# Substitutions in a minibinder against an Escherichia coli DUF2291 family protein

The binder covers a surface of the Escherichia coli DUF2291 family protein made up of helices, neighboring strands and loops, where aromatic side chains lie among polar and charged ones. The consequences of every sequence change are drawn from computed models, and neither structures nor outcomes are measured.

Target sequence: ADRNRSHWSTSKTPSYTKSVSWQHHPVAELMAALQAEKDVDAACKTLGYRSQEENPCIFYVKVEGSITNIDAKSRSGKMTITDISGTNIVVQTGPTLRGTLLRDAYKGASYEHFNDQVLFGEYGRAINEQAINMIQSAKLKTGETVQVYGVFSAWDIPQTIPDITPAKIARAGGE

Starting binder, 73 residues: MSEEELREIVLEFFRENGREELLERFASEEEPGFFFFELLDRLAEFMKRRAGDNFSPQDEQRAFILFLKFFSQ

Computed backbone of the complex, before any changes:
Amino acid sequence: ADRNRSHWSTSKTPSYTKSVSWQHHPVAELMAALQAEKDVDAACKTLGYRSQEENPCIFYVKVEGSITNIDAKSRSGKMTITDISGTNIVVQTGPTLRGTLLRDAYKGASYEHFNDQVLFGEYGRAINEQAINMIQSAKLKTGETVQVYGVFSAWDIPQTIPDITPAKIARAGGE
Amino acid sequence: MSEEELREIVLEFFRENGREELLERFASEEEPGFFFFELLDRLAEFMKRRAGDNFSPQDEQRAFILFLKFFSQ
């Protein structure tokens, strides 16, 4: 026989299907849905995630639009994405990505699950570094149309779109 | 599990998927935006199948760190 089908690592073709646990929302739809919620606690149950109730809620978003400004003069660089409605959304671009938001956004690796402070910190730095390195290598420029997949956290229902911490920025099928 | 055992599992995961191919897919417009988290989910699933009940949550997190460092090289 030319195949060993009982050994999963040698016989399976990889598949990259999005799981339900990684749902995200176009940012305008999310902001509208958030304004309809009683408070952030209610919003988090239906629209976001946090591993503990005392944490701010994390929301998963997609932003699509044109890069209208890049501020790369500091290590905490940012870009402005202007969507089709003319809304400006600020996205962190590094090379330094501050905070732990990407670490805290991955549901499969909460602190409560692993219970090791040193490893949790090391993992947090590693996930930030991987995300920002990929974004920096893209060499994005003003005028390009992009899709940004990212997160923000909130203690209260936000009235304006918070700065986005990116997980990925991709050029949208442009010319 | 030892560091060597964890490294072997992560390397086996990469051998099955191809590290350079994963990097190209991650940069591709074709891959969905939280692809990175999806890969961590798949690594966790692979470890569970490969090691069964022989790994701890700390082993899982150590494998994630190894994956992220190796993936970015």

Initially, binder helix 2 and the following loop meet the target strands near K168, helix 3 lies against target W22 and Y106, and helix 4 follows the target helices from H113 to Q130. Each mutant is built on and compared with the template, the best design so far.

## F26W and F35L

Predicted affinity is essentially unchanged, and the template stays. In binder helix 2, W26 retains the phenylalanine's contact with target M134 and its backbone hydrogen bond to target K168, adding packing against that lysine as the pose shifts. Binder position 35 makes no lasting contact in either form.

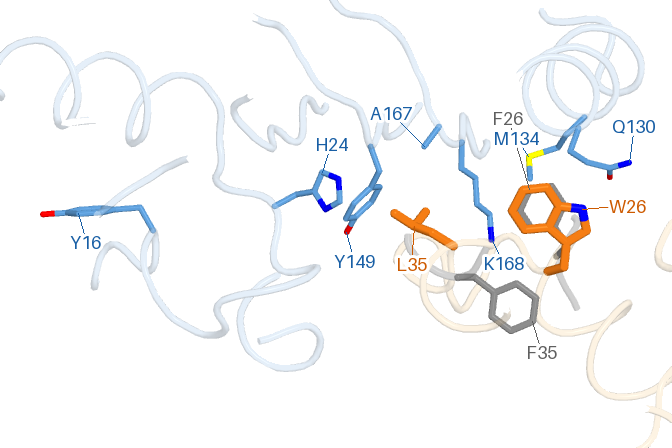
F26W and F35L near target M134, Y149 and K168, with old side chains in gray, new ones in orange and target residues in blue. These views use one predicted model apiece and draw its polar contacts as dashes; the discussion ignores those that don't recur across predictions.

## F37A and R49Y

This mutant comes out behind in the prediction and is dropped. In binder helix 3, F37 rests against target W22, A105, Y106 and I127, whereas A37 meets target H113 in a different pose. Binder position 49 stays off the interface, so losing the ring from a hydrophobic patch is the likelier cause, although it is not isolated.

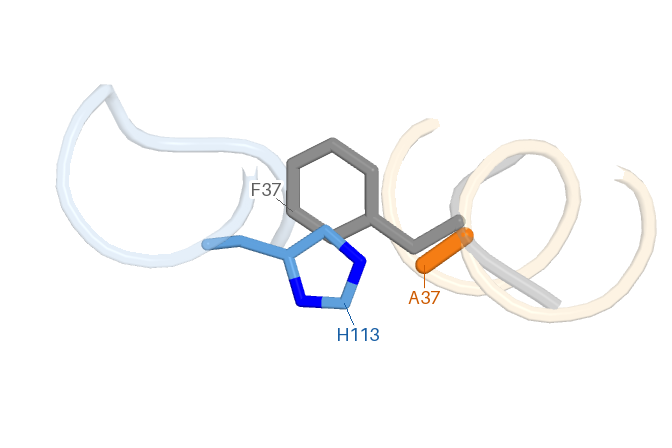
F37A with target H113, the old binder laid onto the new pose.

## E12W and F71L

The pair is computed to be neutral and is not retained. Binder position 12, in helix 1, has no persistent contact, and L71 in helix 4 lies against target Q130 as F71 does. An aliphatic side chain therefore appears adequate for that contact.

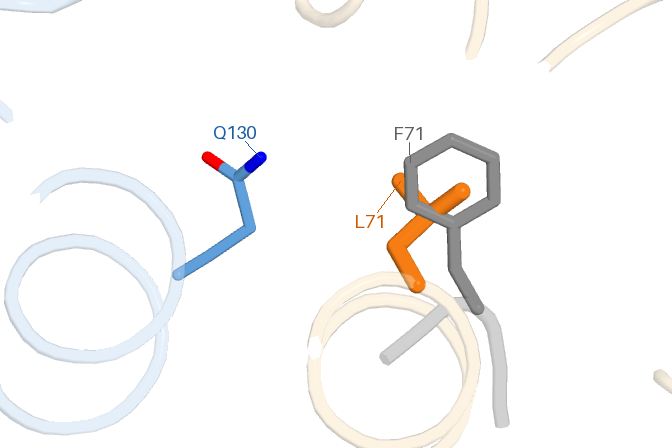
F71L beside target Q130.

## E29Y, R42V and R49F

Predicted affinity is far lower, and the template stands. Binder loop residue E29 originally grazes target A170 to G173, while R42 and R49 in binder helix 3 have no stable target partner. The mutant cannot be placed reliably, so contacts cannot explain the result. Exchanging three charged residues for hydrophobic ones may disturb the binder itself.

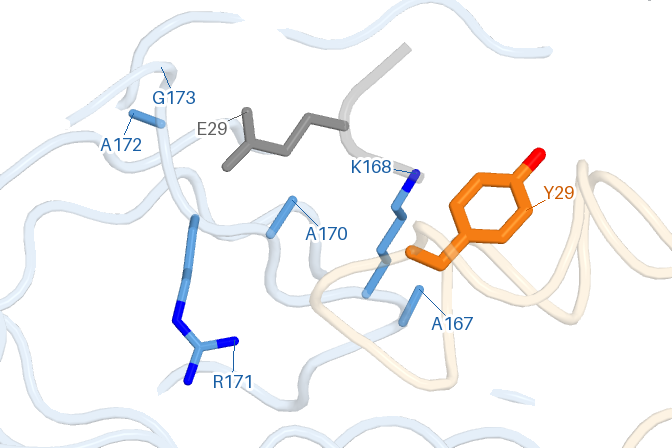
E29Y, laid onto the earlier design's pose, near target K168 and A170 to G173.

## E31T and K69R

These substitutions are predicted to improve binding, and both enter the template. In the binder loop, T31 forms a backbone hydrogen bond to target K168, which E31 only brushes. In helix 4, R69 turns the lysine's marginal contact with target E122 into a salt bridge, plausibly through arginine's longer reach. Either could contribute. Target W22 also gains contact with binder F34 and loses its hydrogen bond to binder D41.

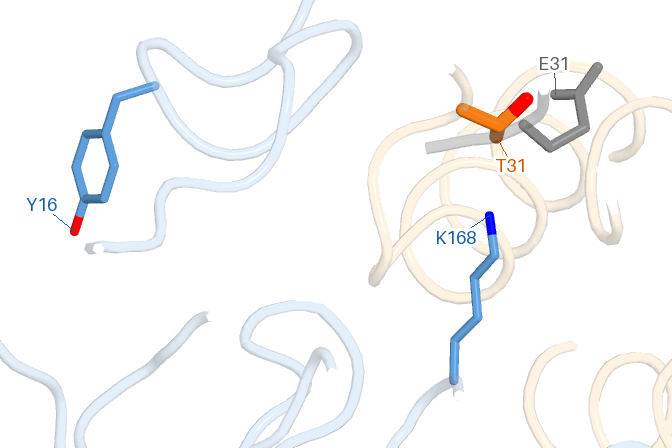
E31T with target Y16 and K168.

## L22M and P57Q

Predicted affinity decreases sharply, and the pair is rejected. Binder position 22, in helix 2, remains off the interface. In helix 4, P57 sits against target F114, whereas Q57 hydrogen bonds to the backbone of target H113. The pose shifts, and binder E29 and D41 lose hydrogen bonds to target G173 and Y106, respectively, which may outweigh the new bonds.

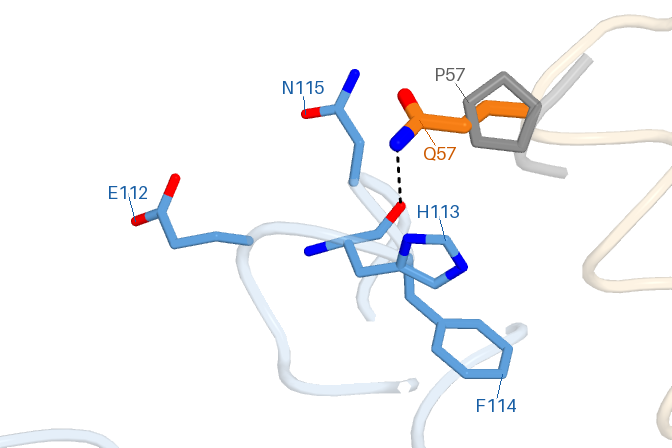
P57Q beside target E112, H113, F114 and N115.

## L22M, F36V and Q61G

The triple mutant comes out ahead in the prediction and becomes the template. Binder M22 again has no lasting contact. In helix 3, V36 keeps target Q130 but gives up I127 and A167. In helix 4, G61 loses the glutamine's packing against target F114, L119, F120 and Y123 and its hydrogen bond to the F120 backbone.

These losses do not explain a gain. Smaller side chains may let the binder settle differently: in the shifted pose, binder D41 regains its hydrogen bond to target W22, and binder Q58 bonds to the backbone of target E112 instead of F114.

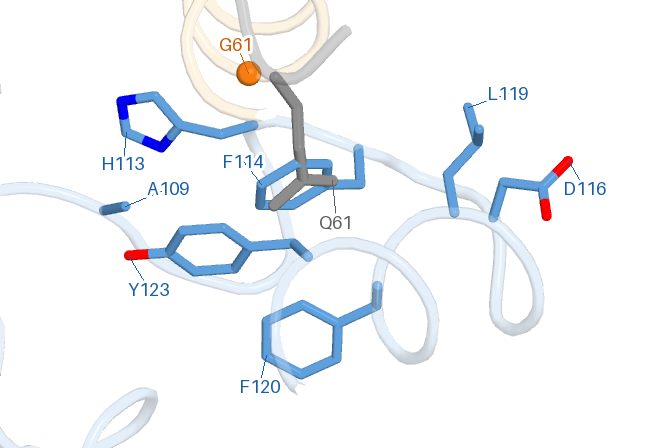
Q61G among target H113, F114, L119, F120 and Y123.

## R25Q and P32N

Predicted affinity increases, and both substitutions are carried forward. Binder position 25, in helix 2, does not engage the target. In the loop, P32 only skims target K168, but N32 hydrogen bonds to the backbone of target W22. Asparagine offers donors that proline lacks and frees the backbone, either of which may help. Binder F26, Q58 and F71 also gain packing against target K168, F114 and M134, respectively.

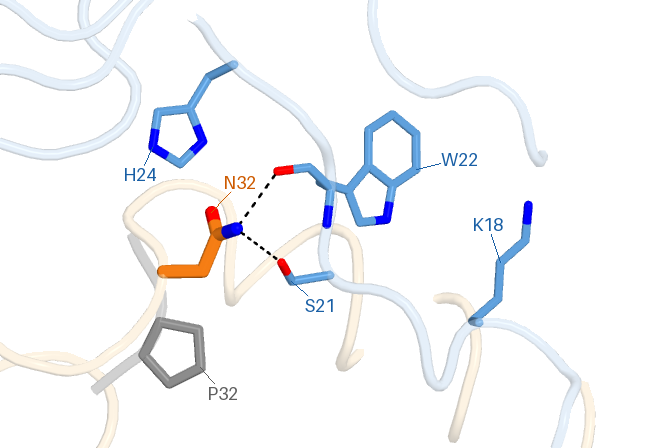
P32N with target K18, S21, W22 and H24.

## G33H and F35S

This combination is computed to be unfavorable and is discarded. Binder loop residue H33, like the glycine, has only glancing contact, while S35 in helix 3 newly meets target A167 and K168. The pose moves, and hydrogen bonds from binder F26 and S28 to target K168, and from binder N32 to target W22, disappear. The loop may need a conformation that glycine adopts more easily.

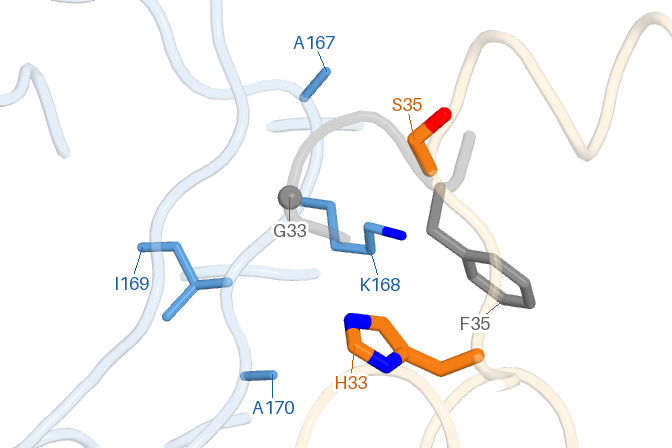
G33H and F35S near target A167 to A170, the old binder laid onto the new pose.

## N32Y, L40W and D41Y

The mutant falls far behind in the prediction, leaving the template unchanged. Binder Y32 trades the bond to target W22 for contact with target Y106 and A167. In helix 3, W40 leaves target Y106 for A109, H113, F114 and Y123. Binder Y41 loses the aspartate's hydrogen bonds to target W22 and Y106 and scarcely reaches target W8. With the pose displaced, added aromatic bulk seems a poor replacement for directional polar contacts.

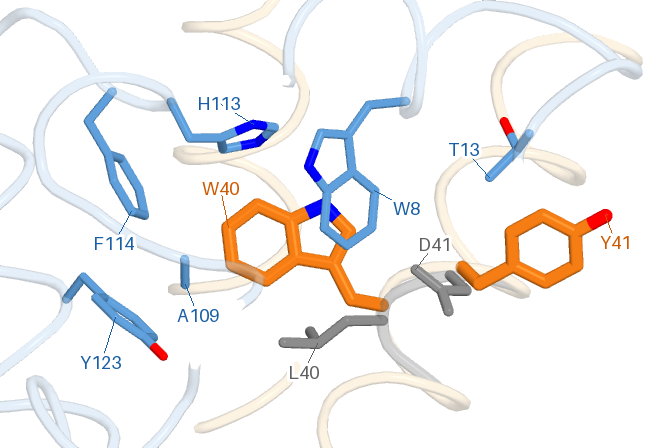
D41Y and L40W with target W8, A109, H113, F114 and Y123, the old binder laid onto the new pose.

## E29G and G33H

Predicted affinity is lower, so neither is kept. Binder G29 lacks the glutamate's hydrogen bond to the backbone of target G173, and H33 only grazes target K168. As in the earlier G33H mutant, the pose shifts and binder F26 and S28 lose their bonds to target K168, suggesting that histidine distorts the loop.

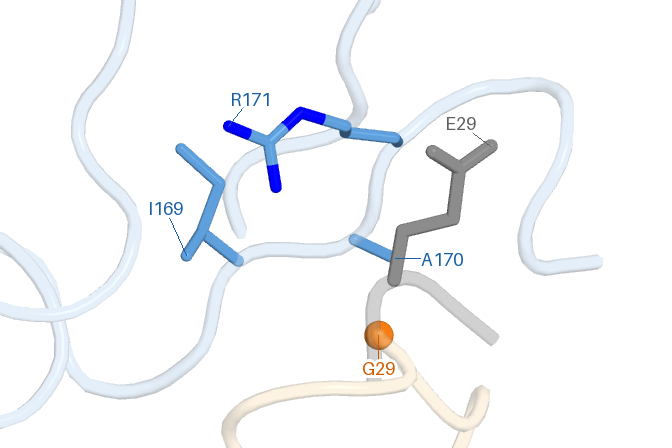
E29G near target I169, A170 and R171, the old binder laid onto the new pose.

## E29G and Q58R

Together these are predicted to impair binding and are set aside. Binder G29 again forfeits the bond to target G173. In helix 4, R58 forms a salt bridge with target D116 and contacts target L119, replacing the glutamine's interactions with target E112 and F114. The new charge pair apparently does not offset the combined losses.

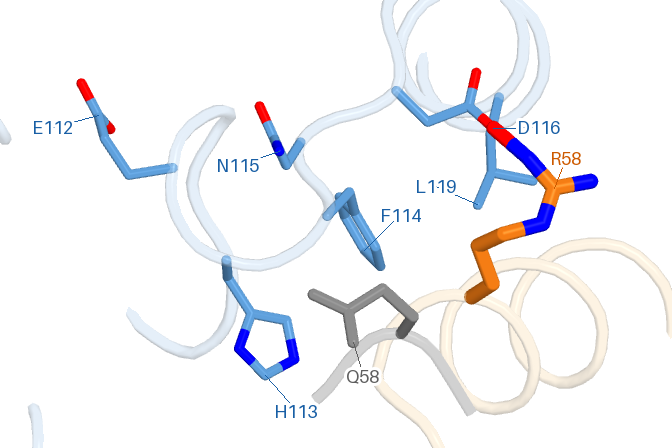
Q58R with target E112, F114, D116 and L119.

## F34P and P57Q

Predicted affinity decreases, and the template is retained. Binder loop residue F34 lies against target H24, Y60, Y149, G150, V151 and A167; proline reaches only target W22, H24 and A167. Binder Q57 keeps the contact that P57 makes with target H113. Withdrawal of the ring from the strands is a plausible cause, although P57Q also appears in an earlier unfavorable mutant.

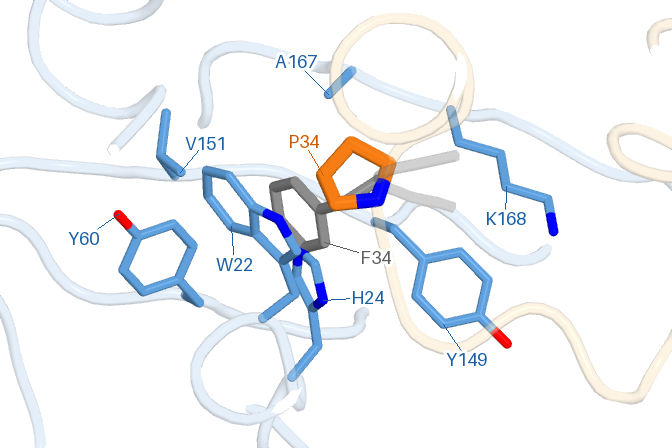
F34P among target W22, H24, Y60, Y149, V151 and A167.

## E60Q and F71S

This pair comes out behind in the prediction and is not adopted. In binder helix 4, Q60 loses the glutamate's hydrogen bond to target H113, and S71 is hardly in contact with target Q130 and M134, which F71 covers. A carboxylate may suit the histidine better, and serine lacks the nonpolar bulk of phenylalanine or leucine. The two effects are not separated.

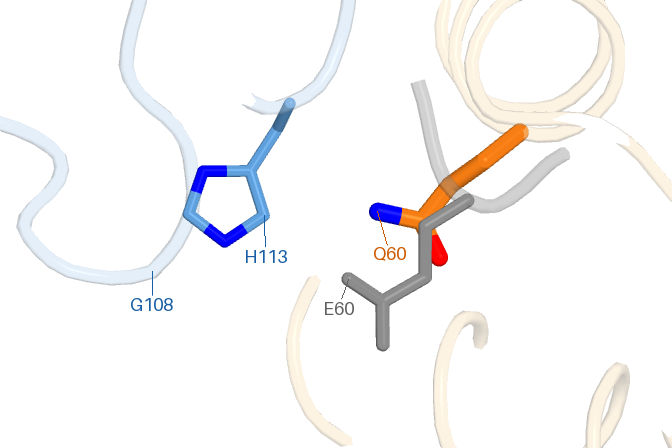
E60Q beside target G108 and H113.

## F34P, S56T and Q58R

The set is computed to be strongly unfavorable and is rejected. Binder P34 again abandons most strand contacts, R58 again pairs with target D116, and loop position 56 stays off the interface. The pose shifts, and binder F26 and N32 lose contacts as well. Disturbing the loop and helix 4 together may explain the size of the drop.

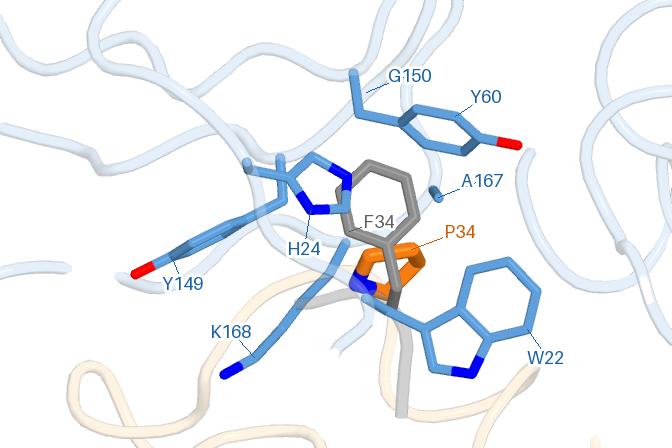
F34P with target W22, H24, Y60, Y149, G150 and A167.

## The final design and what the predictions favor

The best design carries L22M, R25Q, E31T, P32N, F36V, Q61G and K69R. Its predicted affinity is far higher than that of the starting binder, and its interface is modelled with confidence.

Final sequence: MSEEELREIVLEFFRENGREEMLEQFASEETNGFFVFELLDRLAEFMKRRAGDNFSPQDEGRAFILFLRFFSQ

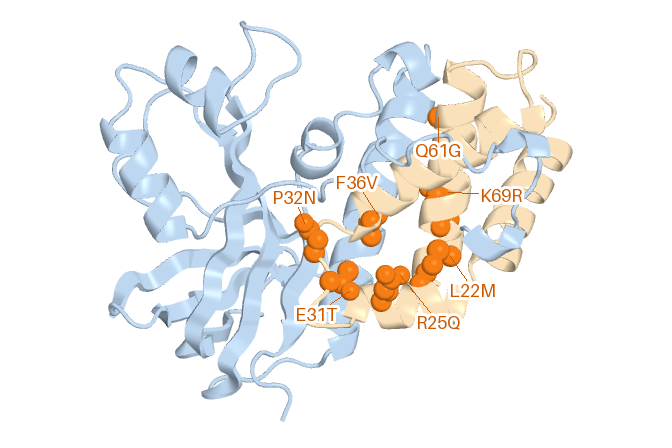
The final complex, with the target in pale blue, the binder in pale orange and side chains that differ from the start as orange spheres.

Around the binder loop, the predictions favor an aromatic ring at position 34 against the target strands, glycine at 33, and backbone hydrogen bonds from 26 and 28 to target K168. Polar binder residues E29 and N32 reach the target backbone at G173 and W22. In helix 3, they favor aromatic F37 and hydrogen-bonding D41 facing target W22 and Y106, with aliphatic L40 alongside.

In binder helix 4, hydrophobic residues at 64, 65, 68 and 71 cover the target from Y123 to M134, while Q58 and E60 bond to target E112 and H113. Small residues at binder positions 36 and 61 are favored in combination with M22. T31 and R69 are favored as a pair, although their new bonds are not among the final contacts.

The predictions disfavor combinations that remove the rings at binder positions 34 or 37, put histidine at 33 or glutamine at 57, or replace the hydrogen-bonding side chains at 29, 32, 41, 58 and 60, even when new packing or a salt bridge appears in return.